# Editing a minibinder against a RelE/StbE family toxin

The target was a bacterial mRNA interferase toxin of the RelE/StbE family, part of a type II toxin-antitoxin system. The site lay mostly along a helical stretch of its surface, where nonpolar and charged side chains mix, and extended into nearby loops.

Target sequence: MKKSLSRIDYSKGFNKQLKKAPLSIKIALRQRLGLFIADQFHPQLNNHTLTGKYKGYRSINITGDWRAIYSEEKDAVIFELLGTHSQLYK

Starting minibinder, 92 residues: SKEVVKEQIRIFEEIAAAVAASKDSKQLKKALRALKRRYAAIGNTFFVLVLQDVIDITKDKEEEDGGKGLDWAGLQSELYSDFQIFINRLRQ

Computed backbone of the complex, before any changes:
């Protein structure tokens, strides 16, 4: 089985939000991505499917109310959005 | 797992120590680039990205206010505090 670790992509929108994010969020995101690679469903990630607006996507918790939203393809994970709950559900 | 989180804490402590030991932004960037090369050599991509994030923030601060003087003490304190707060959260 191919490793999902070597096939993590980031959308342009995700990268823009990450560039704007405070250092504390950048650190937390990088740590969460390390957990994700080691164990996609590590309890700290609170990895869960989304409904409604983001049906078909999954969410992981970063810190506080910050979330990273991603989609899955055959051999890749694509991080699409990064933001606070209010930013993502406006 | 506990082993992954323990390793992450150790690496973040190493970065925080480099921040604390640096006399100026040039010395910090040199230390971070050395760490970045080491972690790249062993394939730890996400800590390479953390190191690059700190390098980039330092560069942005150097260029702020038309390139006059960098408030190194302020930047050092902010960076160190951010890493220490995060490390403490991971230990809980």
């Amino acid at each position: 089985m191919k490793k999902s670790l070597s096939r993590i992509d980031y959308s342009k929108g995700f990268n823009k939000q990450l560039k704007k994010a405070p250092l504390s969020i950048k650190i937390a995101l990088r740590q969460r991505l390390g957990l994700f690679i080691a164990d996609q469903f590590h309890p700290q990630l609170n990895n869960h499917t989304l409904t409604g607006k983001y049906k078909g996507y999954r969410s992981i918790n970063i810190t506080g109310d910050w979330r990273a939203i991603y989609s899955e393809e055959k051999d890749a994970v694509i991080f699409e959005l990064l933001g606070t709950h209010s930013q993502l559900y406006k | 797992s506990k082993e992954v989180v323990k390793e992450q804490i150790r690496i973040f402590e190493e970065i925080a120590a480099a921040v604390a030991a640096s006399k100026d932004s040039k010395q910090l960037k040199k230390a971070l680039r050395a760490l970045k090369r080491r972690y790249a050599a062993i394939g730890n991509t996400f800590f390479v990205l953390v190191l690059q994030d700190v390098i980039d923030i330092t560069k942005d601060k150097e260029e702020e206010d038309g390139g006059k003087g960098l408030d190194w003490a302020g930047l050092q304190s902010e960076l160190y505090s951010d890493f220490q707060i995060f490390i403490n959260r991971l230990r809980q």

All structures, and every gain, loss or tie described here, were computed rather than measured. Each step made one edit to the working design, meaning the best design up to that point, and was judged against it.

## Step 1: Leu79Ile

Leu79, in binder helix 4, rested against target Leu23. The Leu79Ile variant showed no gain and no loss in predicted binding, so leucine stayed. Isoleucine only grazed Leu23, which suggested that close contact from this position was dispensable.

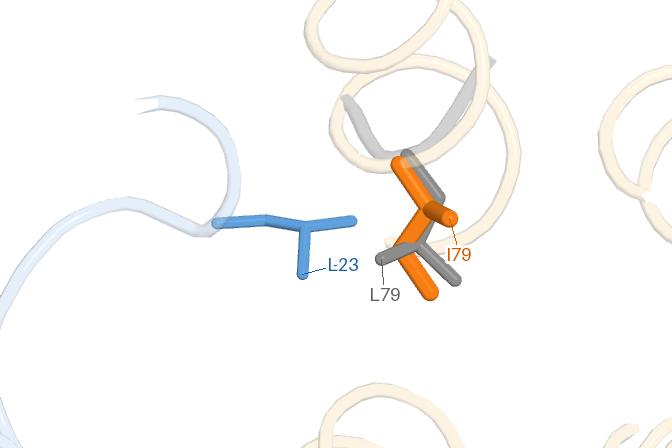
Leu79Ile beside target Leu23, with the old side chain in gray, the new one in orange and the target residue in blue. Dashes in these pictures mark polar contacts in a single prediction; the discussion ignores those that don't recur across predictions.

## Step 2: Phe12Ser

Phe12, in binder helix 1, lay against target Ile27 and Gln31. Checked in silico, Phe12Ser looked like a major downgrade and was dropped. The variant could not be placed reliably on the target. A small polar serine probably left too little nonpolar surface to cover Ile27 or support the binder's own helices.

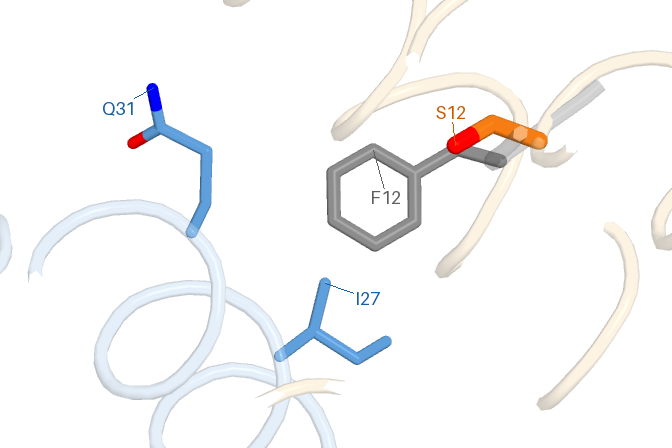
Phe12Ser laid onto the earlier pose, with target Ile27 and Gln31.

## Step 3: Phe46Ser

Phe46, in binder helix 3, made only glancing contact with target Arg30, Leu33 and Gly34. Carrying Phe46Ser, the binder was predicted to attach less firmly, so phenylalanine stayed. No dependable pose emerged. Those light contacts hardly explained the loss, though the ring may have helped fill the interface edge or brace the fold.

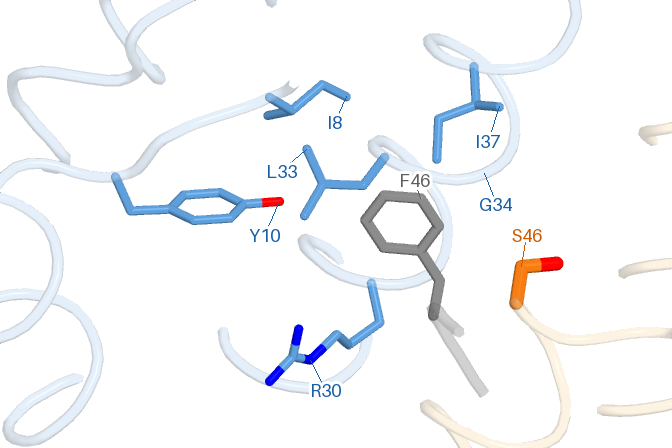
Phe46Ser among target residues including Arg30, Leu33 and Gly34.

## Step 4: Gln8Thr

Gln8, in binder helix 1, brushed target Gln31, Gly34 and Leu35. Gln8Thr made no real difference to predicted complex formation and was not kept.

Threonine held no steady target contact, and the binder shifted. Its Val50 moved from target Arg30 to Ile27, its Phe83 and Phe86 replaced Leu79 against target Leu23, and Phe86 left target Ala28. These exchanges apparently balanced out.

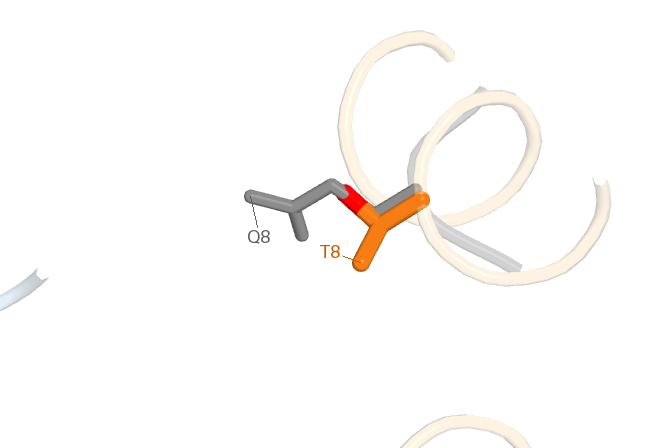
Gln8Thr in the new pose, with no target residue near enough to draw.

## Step 5: Gln8Lys

This edit put a positive charge in place of the same glutamine, near target Gln31, Gly34 and Leu35. The Gln8Lys variant came out about level in predicted binding, leaving the working design unchanged.

Lysine just reached Gln31. The pose shifted, with binder Val50 trading target Arg30 for Ile27 and binder Phe83 taking over from Leu79 at target Leu23. Position 8 was probably peripheral enough to tolerate the charge.

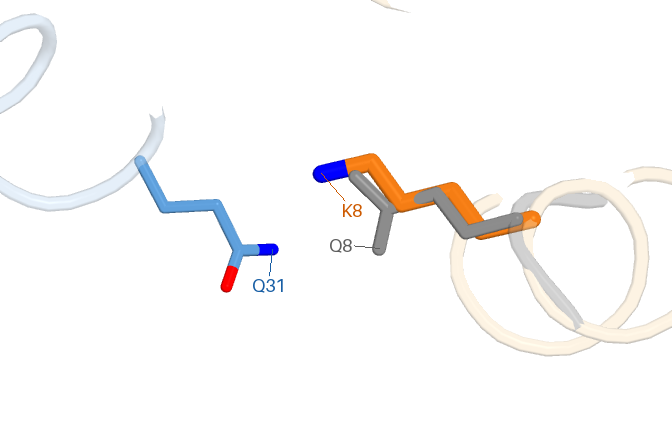
Gln8Lys in the new pose, with target Gln31.

## Step 6: Leu90Phe

Leu90, near the end of binder helix 4, sat against target Gln31. In silico, Leu90Phe looked like a downgrade and was discarded. There was no trustworthy pose to inspect, but a broad, rigid ring may have fitted poorly into the space leucine occupied.

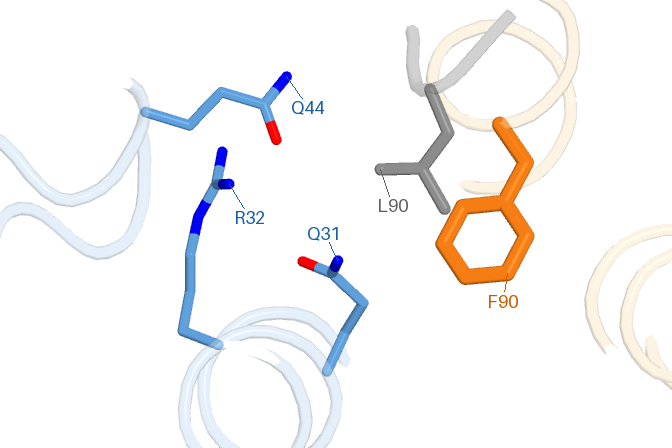
Leu90Phe with target Gln31, Arg32 and Gln44.

## Step 7: Val4Ile

Val4, early in binder helix 1, contacted target Ala38. With Val4Ile, the binder was expected to hold on about as firmly as before, and valine was retained. Isoleucine met the same alanine and found no new partner, so its extra carbon seemed to add little.

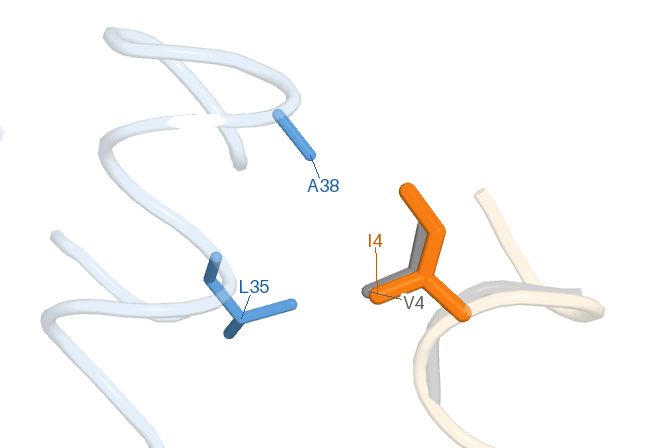
Val4Ile with target Leu35 and Ala38.

## Step 8: Leu49Phe

Leu49, in binder helix 3, leaned on target Arg30. The predicted consequence of Leu49Phe for complex formation was a loss, and the edit was dropped.

The variant's placement was uncertain. Aromatic rings can stack on arginine, but Arg30 also formed a salt bridge with binder Asp53, and the larger side chain may have crowded that arrangement.

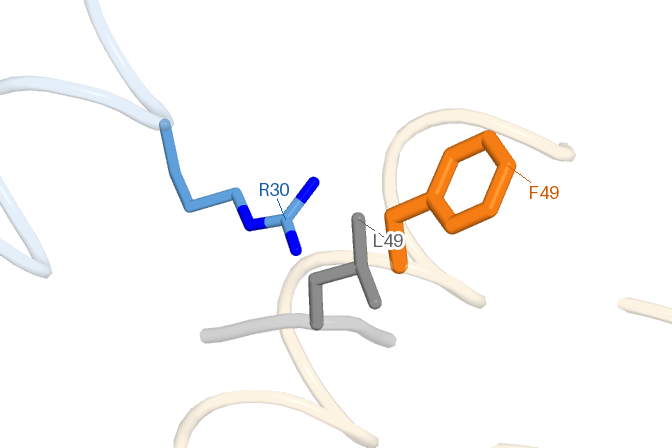
Leu49Phe with target Arg30.

## Step 9: Leu90Met

Here methionine replaced the helix 4 leucine that touched target Gln31. The Leu90Met variant was a tie in predicted binding, so leucine remained. Methionine preserved the Gln31 contact. Taken with the phenylalanine result, this suggested that the position accepted a flexible nonpolar chain more readily than a ring.

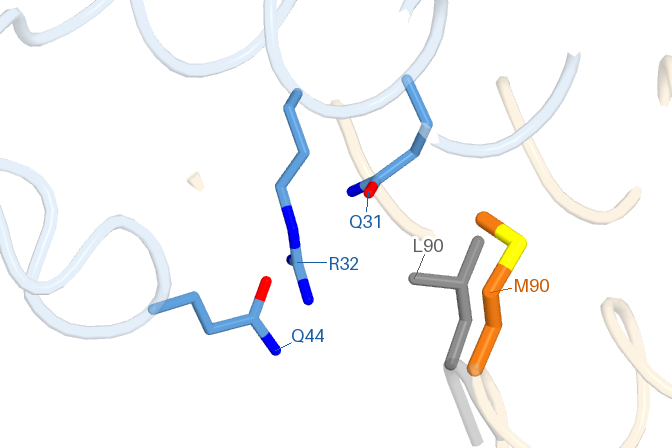
Leu90Met with target Gln31, Arg32 and Gln44.

## Step 10: Gln8Asn

This edit shortened the helix 1 glutamine that skimmed target Gln31, Gly34 and Leu35, while keeping its amide. Checked computationally, Gln8Asn looked like a wash and was not carried forward.

Asparagine had no stable target partner. As the pose shifted, binder Val50 moved from target Arg30 to Ile27, binder Asp53 settled against Arg30, and binder Val54 replaced Leu79 at target Leu23. The ties with threonine, lysine and asparagine implied that position 8 contributed little.

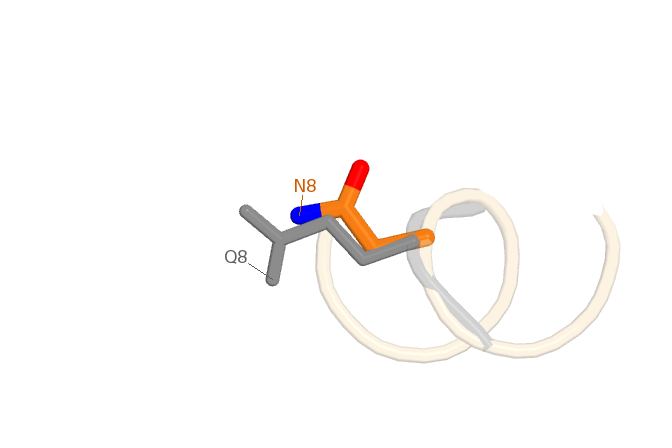
Gln8Asn in the new pose, with no target residue close enough to show.

## Step 11: Phe12Leu

Leucine replaced the helix 1 ring that lay against target Ile27 and Gln31. Carrying Phe12Leu, the binder was predicted to attach more firmly, and this became the working design.

Leu12 itself only brushed Ile27. In the shifted pose, binder Val50 moved from target Arg30 to Ile27, while binder Val54 and Phe83 gained contact with target Leu23 and binder Leu79 lost it. Leucine plausibly kept the nonpolar bulk that serine lacked while letting the helices seat better. Similar shifts had accompanied the ties at position 8, however, so the movement alone did not explain the gain.

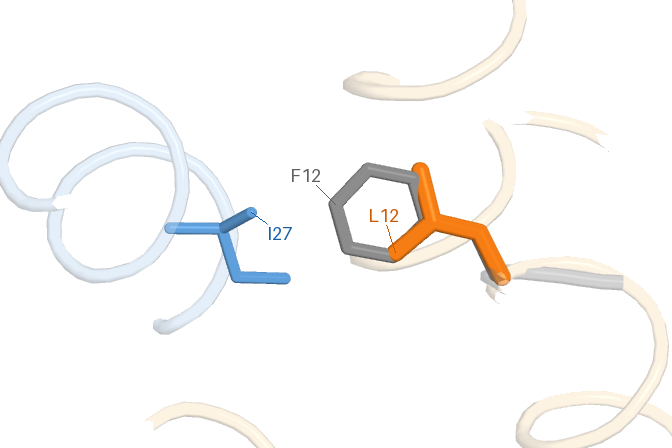
Phe12Leu in the new pose, with target Ile27.

## Step 12: Asp60Tyr

In the new working design, Asp60 of binder helix 3 formed a salt bridge with target Lys19. For modelled complex formation, Asp60Tyr meant a large loss, so aspartate stayed. No reliable pose was obtained. Tyrosine removed the negative charge and added bulk, and either change could have been responsible.

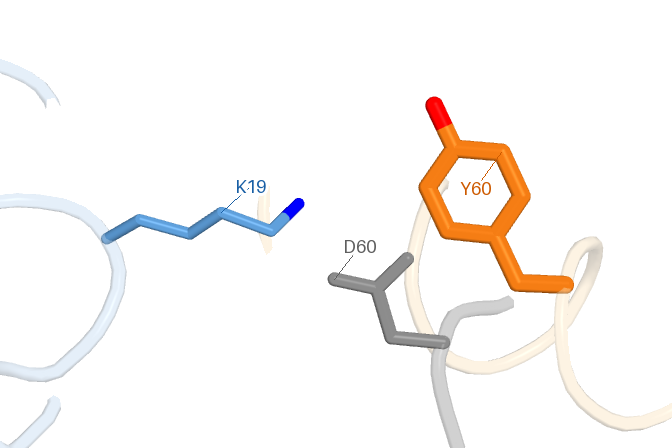
Asp60Tyr laid onto the earlier pose, with target Lys19.

## Step 13: Asp53Pro

Asp53, in the middle of binder helix 3, lay against target Lys26 and formed the salt bridge with target Arg30. The Asp53Pro variant was one to drop, with far weaker predicted binding.

Its position on the target was unresolved. Proline cannot form that salt bridge, and it lacks the backbone NH needed for helical hydrogen bonding. The loss may therefore have reflected a distorted helix as well as a missing charge.

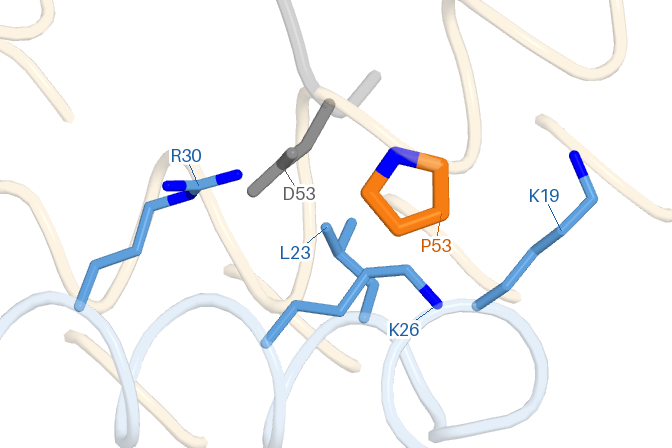
Asp53Pro laid onto the earlier pose, with target Lys19, Leu23, Lys26 and Arg30.

## Step 14: Phe83Leu

Phe83, in binder helix 4, spanned target Leu23 and Ile27. Checked in silico, Phe83Leu looked like an upgrade, and it joined Phe12Leu in the working design.

Leucine kept the Leu23 contact but gave up Ile27, so the contacts offered no obvious explanation. Perhaps the smaller side chain fitted more comfortably between the binder's helices and the target.

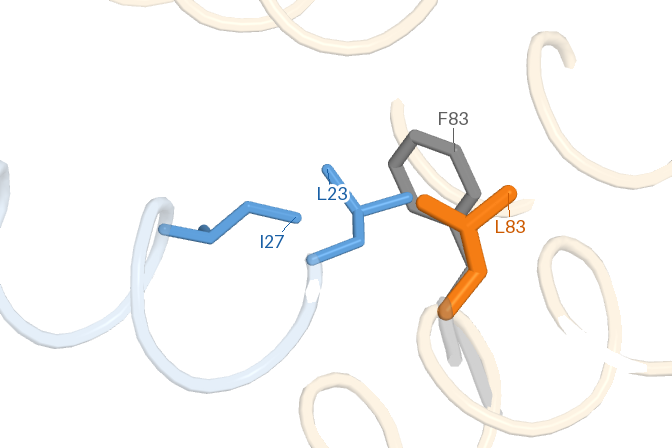
Phe83Leu with target Leu23 and Ile27.

## Step 15: Asp82Gln

Asp82, in binder helix 4, touched target Leu23 and Ser24 and hydrogen-bonded to the Leu23 backbone. With Asp82Gln, the binder was expected to grip more firmly, and the edit was carried forward.

Glutamine lay along target Pro22, Leu23 and Ser24, exchanging the old hydrogen bond for bonds to both the backbone and side chain of Ser24. Its longer reach and its amide, which can donate as well as accept hydrogen bonds, likely suited this junction of loop and helix.

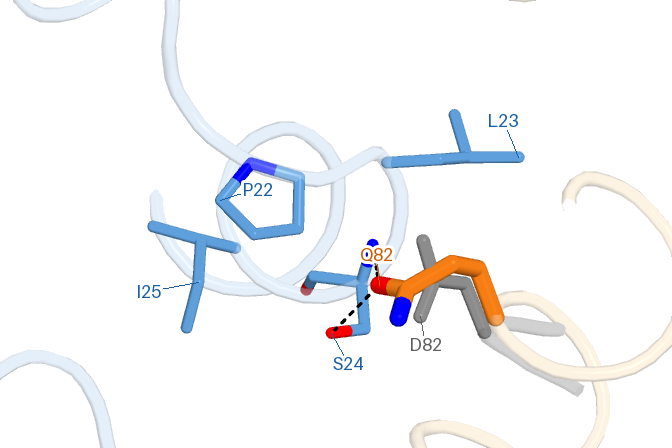
Asp82Gln with target Pro22, Leu23, Ser24 and Ile25.

## Step 16: Phe86Ala

Phe86, in binder helix 4, covered target Ser24, Ile27 and Ala28. The computed effect of Phe86Ala on complex formation was negligible, so phenylalanine stayed.

Alanine still touched Ser24 and Ile27 but lost Ala28. Meanwhile, binder Leu12 closed onto target Ile27, and binder Gln82 gained a hydrogen bond to the target's Leu23 backbone. Those adjustments may have offset the missing ring.

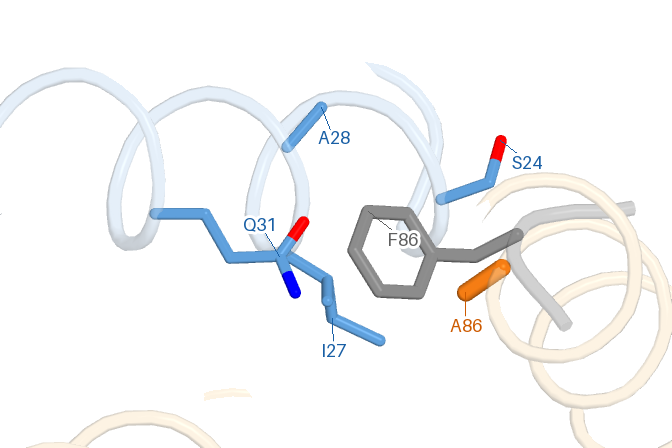
Phe86Ala with target Ser24, Ile27, Ala28 and Gln31.

## The final design: Phe12Leu, Phe83Leu and Asp82Gln

The best design combined these three edits and was predicted to bind far better than the start, with a confidently modelled interface.

Final sequence: SKEVVKEQIRILEEIAAAVAASKDSKQLKKALRALKRRYAAIGNTFFVLVLQDVIDITKDKEEEDGGKGLDWAGLQSELYSQLQIFINRLRQ

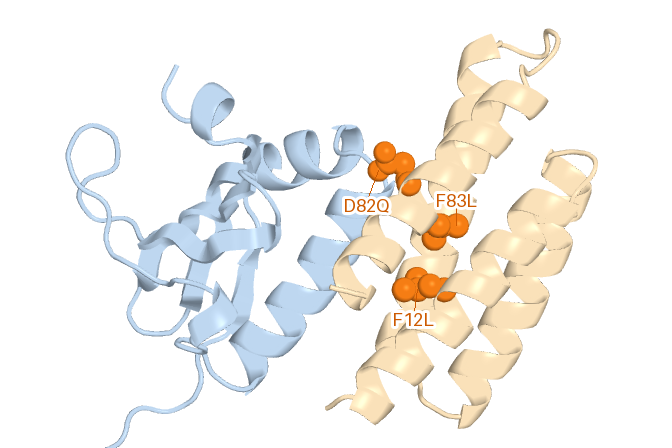
The whole final complex, with the target in pale blue, the binder in pale orange and the side chains that differ from the start as orange spheres.

## What this target wants from a binder

The predictions favored nonpolar cover for target Leu23 and Ile27, supplied by binder Val50, Val54 and Ile57 on helix 3 and Leu83 and Phe86 on helix 4. Bigger was not automatically better: leucine beat phenylalanine at binder positions 12, 49, 83 and 90, and alanine matched it at 86.

Around that patch, the favored design supplied complementary polar groups. Binder Asp53 and Asp60 paired with target Arg30 and Lys19, respectively, while binder Phe46 and Leu49 also lay against Arg30. Glutamine was preferred to aspartate at binder position 82, where it hydrogen-bonded to target Ser24. Binder Arg89 hydrogen-bonded to target Thr63, although no edit tested it.

The predictions argued against serine at binder positions 12 and 46, proline at 53 and tyrosine at 60. They were largely indifferent to the edits tried at 4, 8 and 79. Overall, they favored moderately sized nonpolar side chains around the central patch, an amide beside target Ser24, and an unbroken helix presenting acidic groups to the target's basic residues.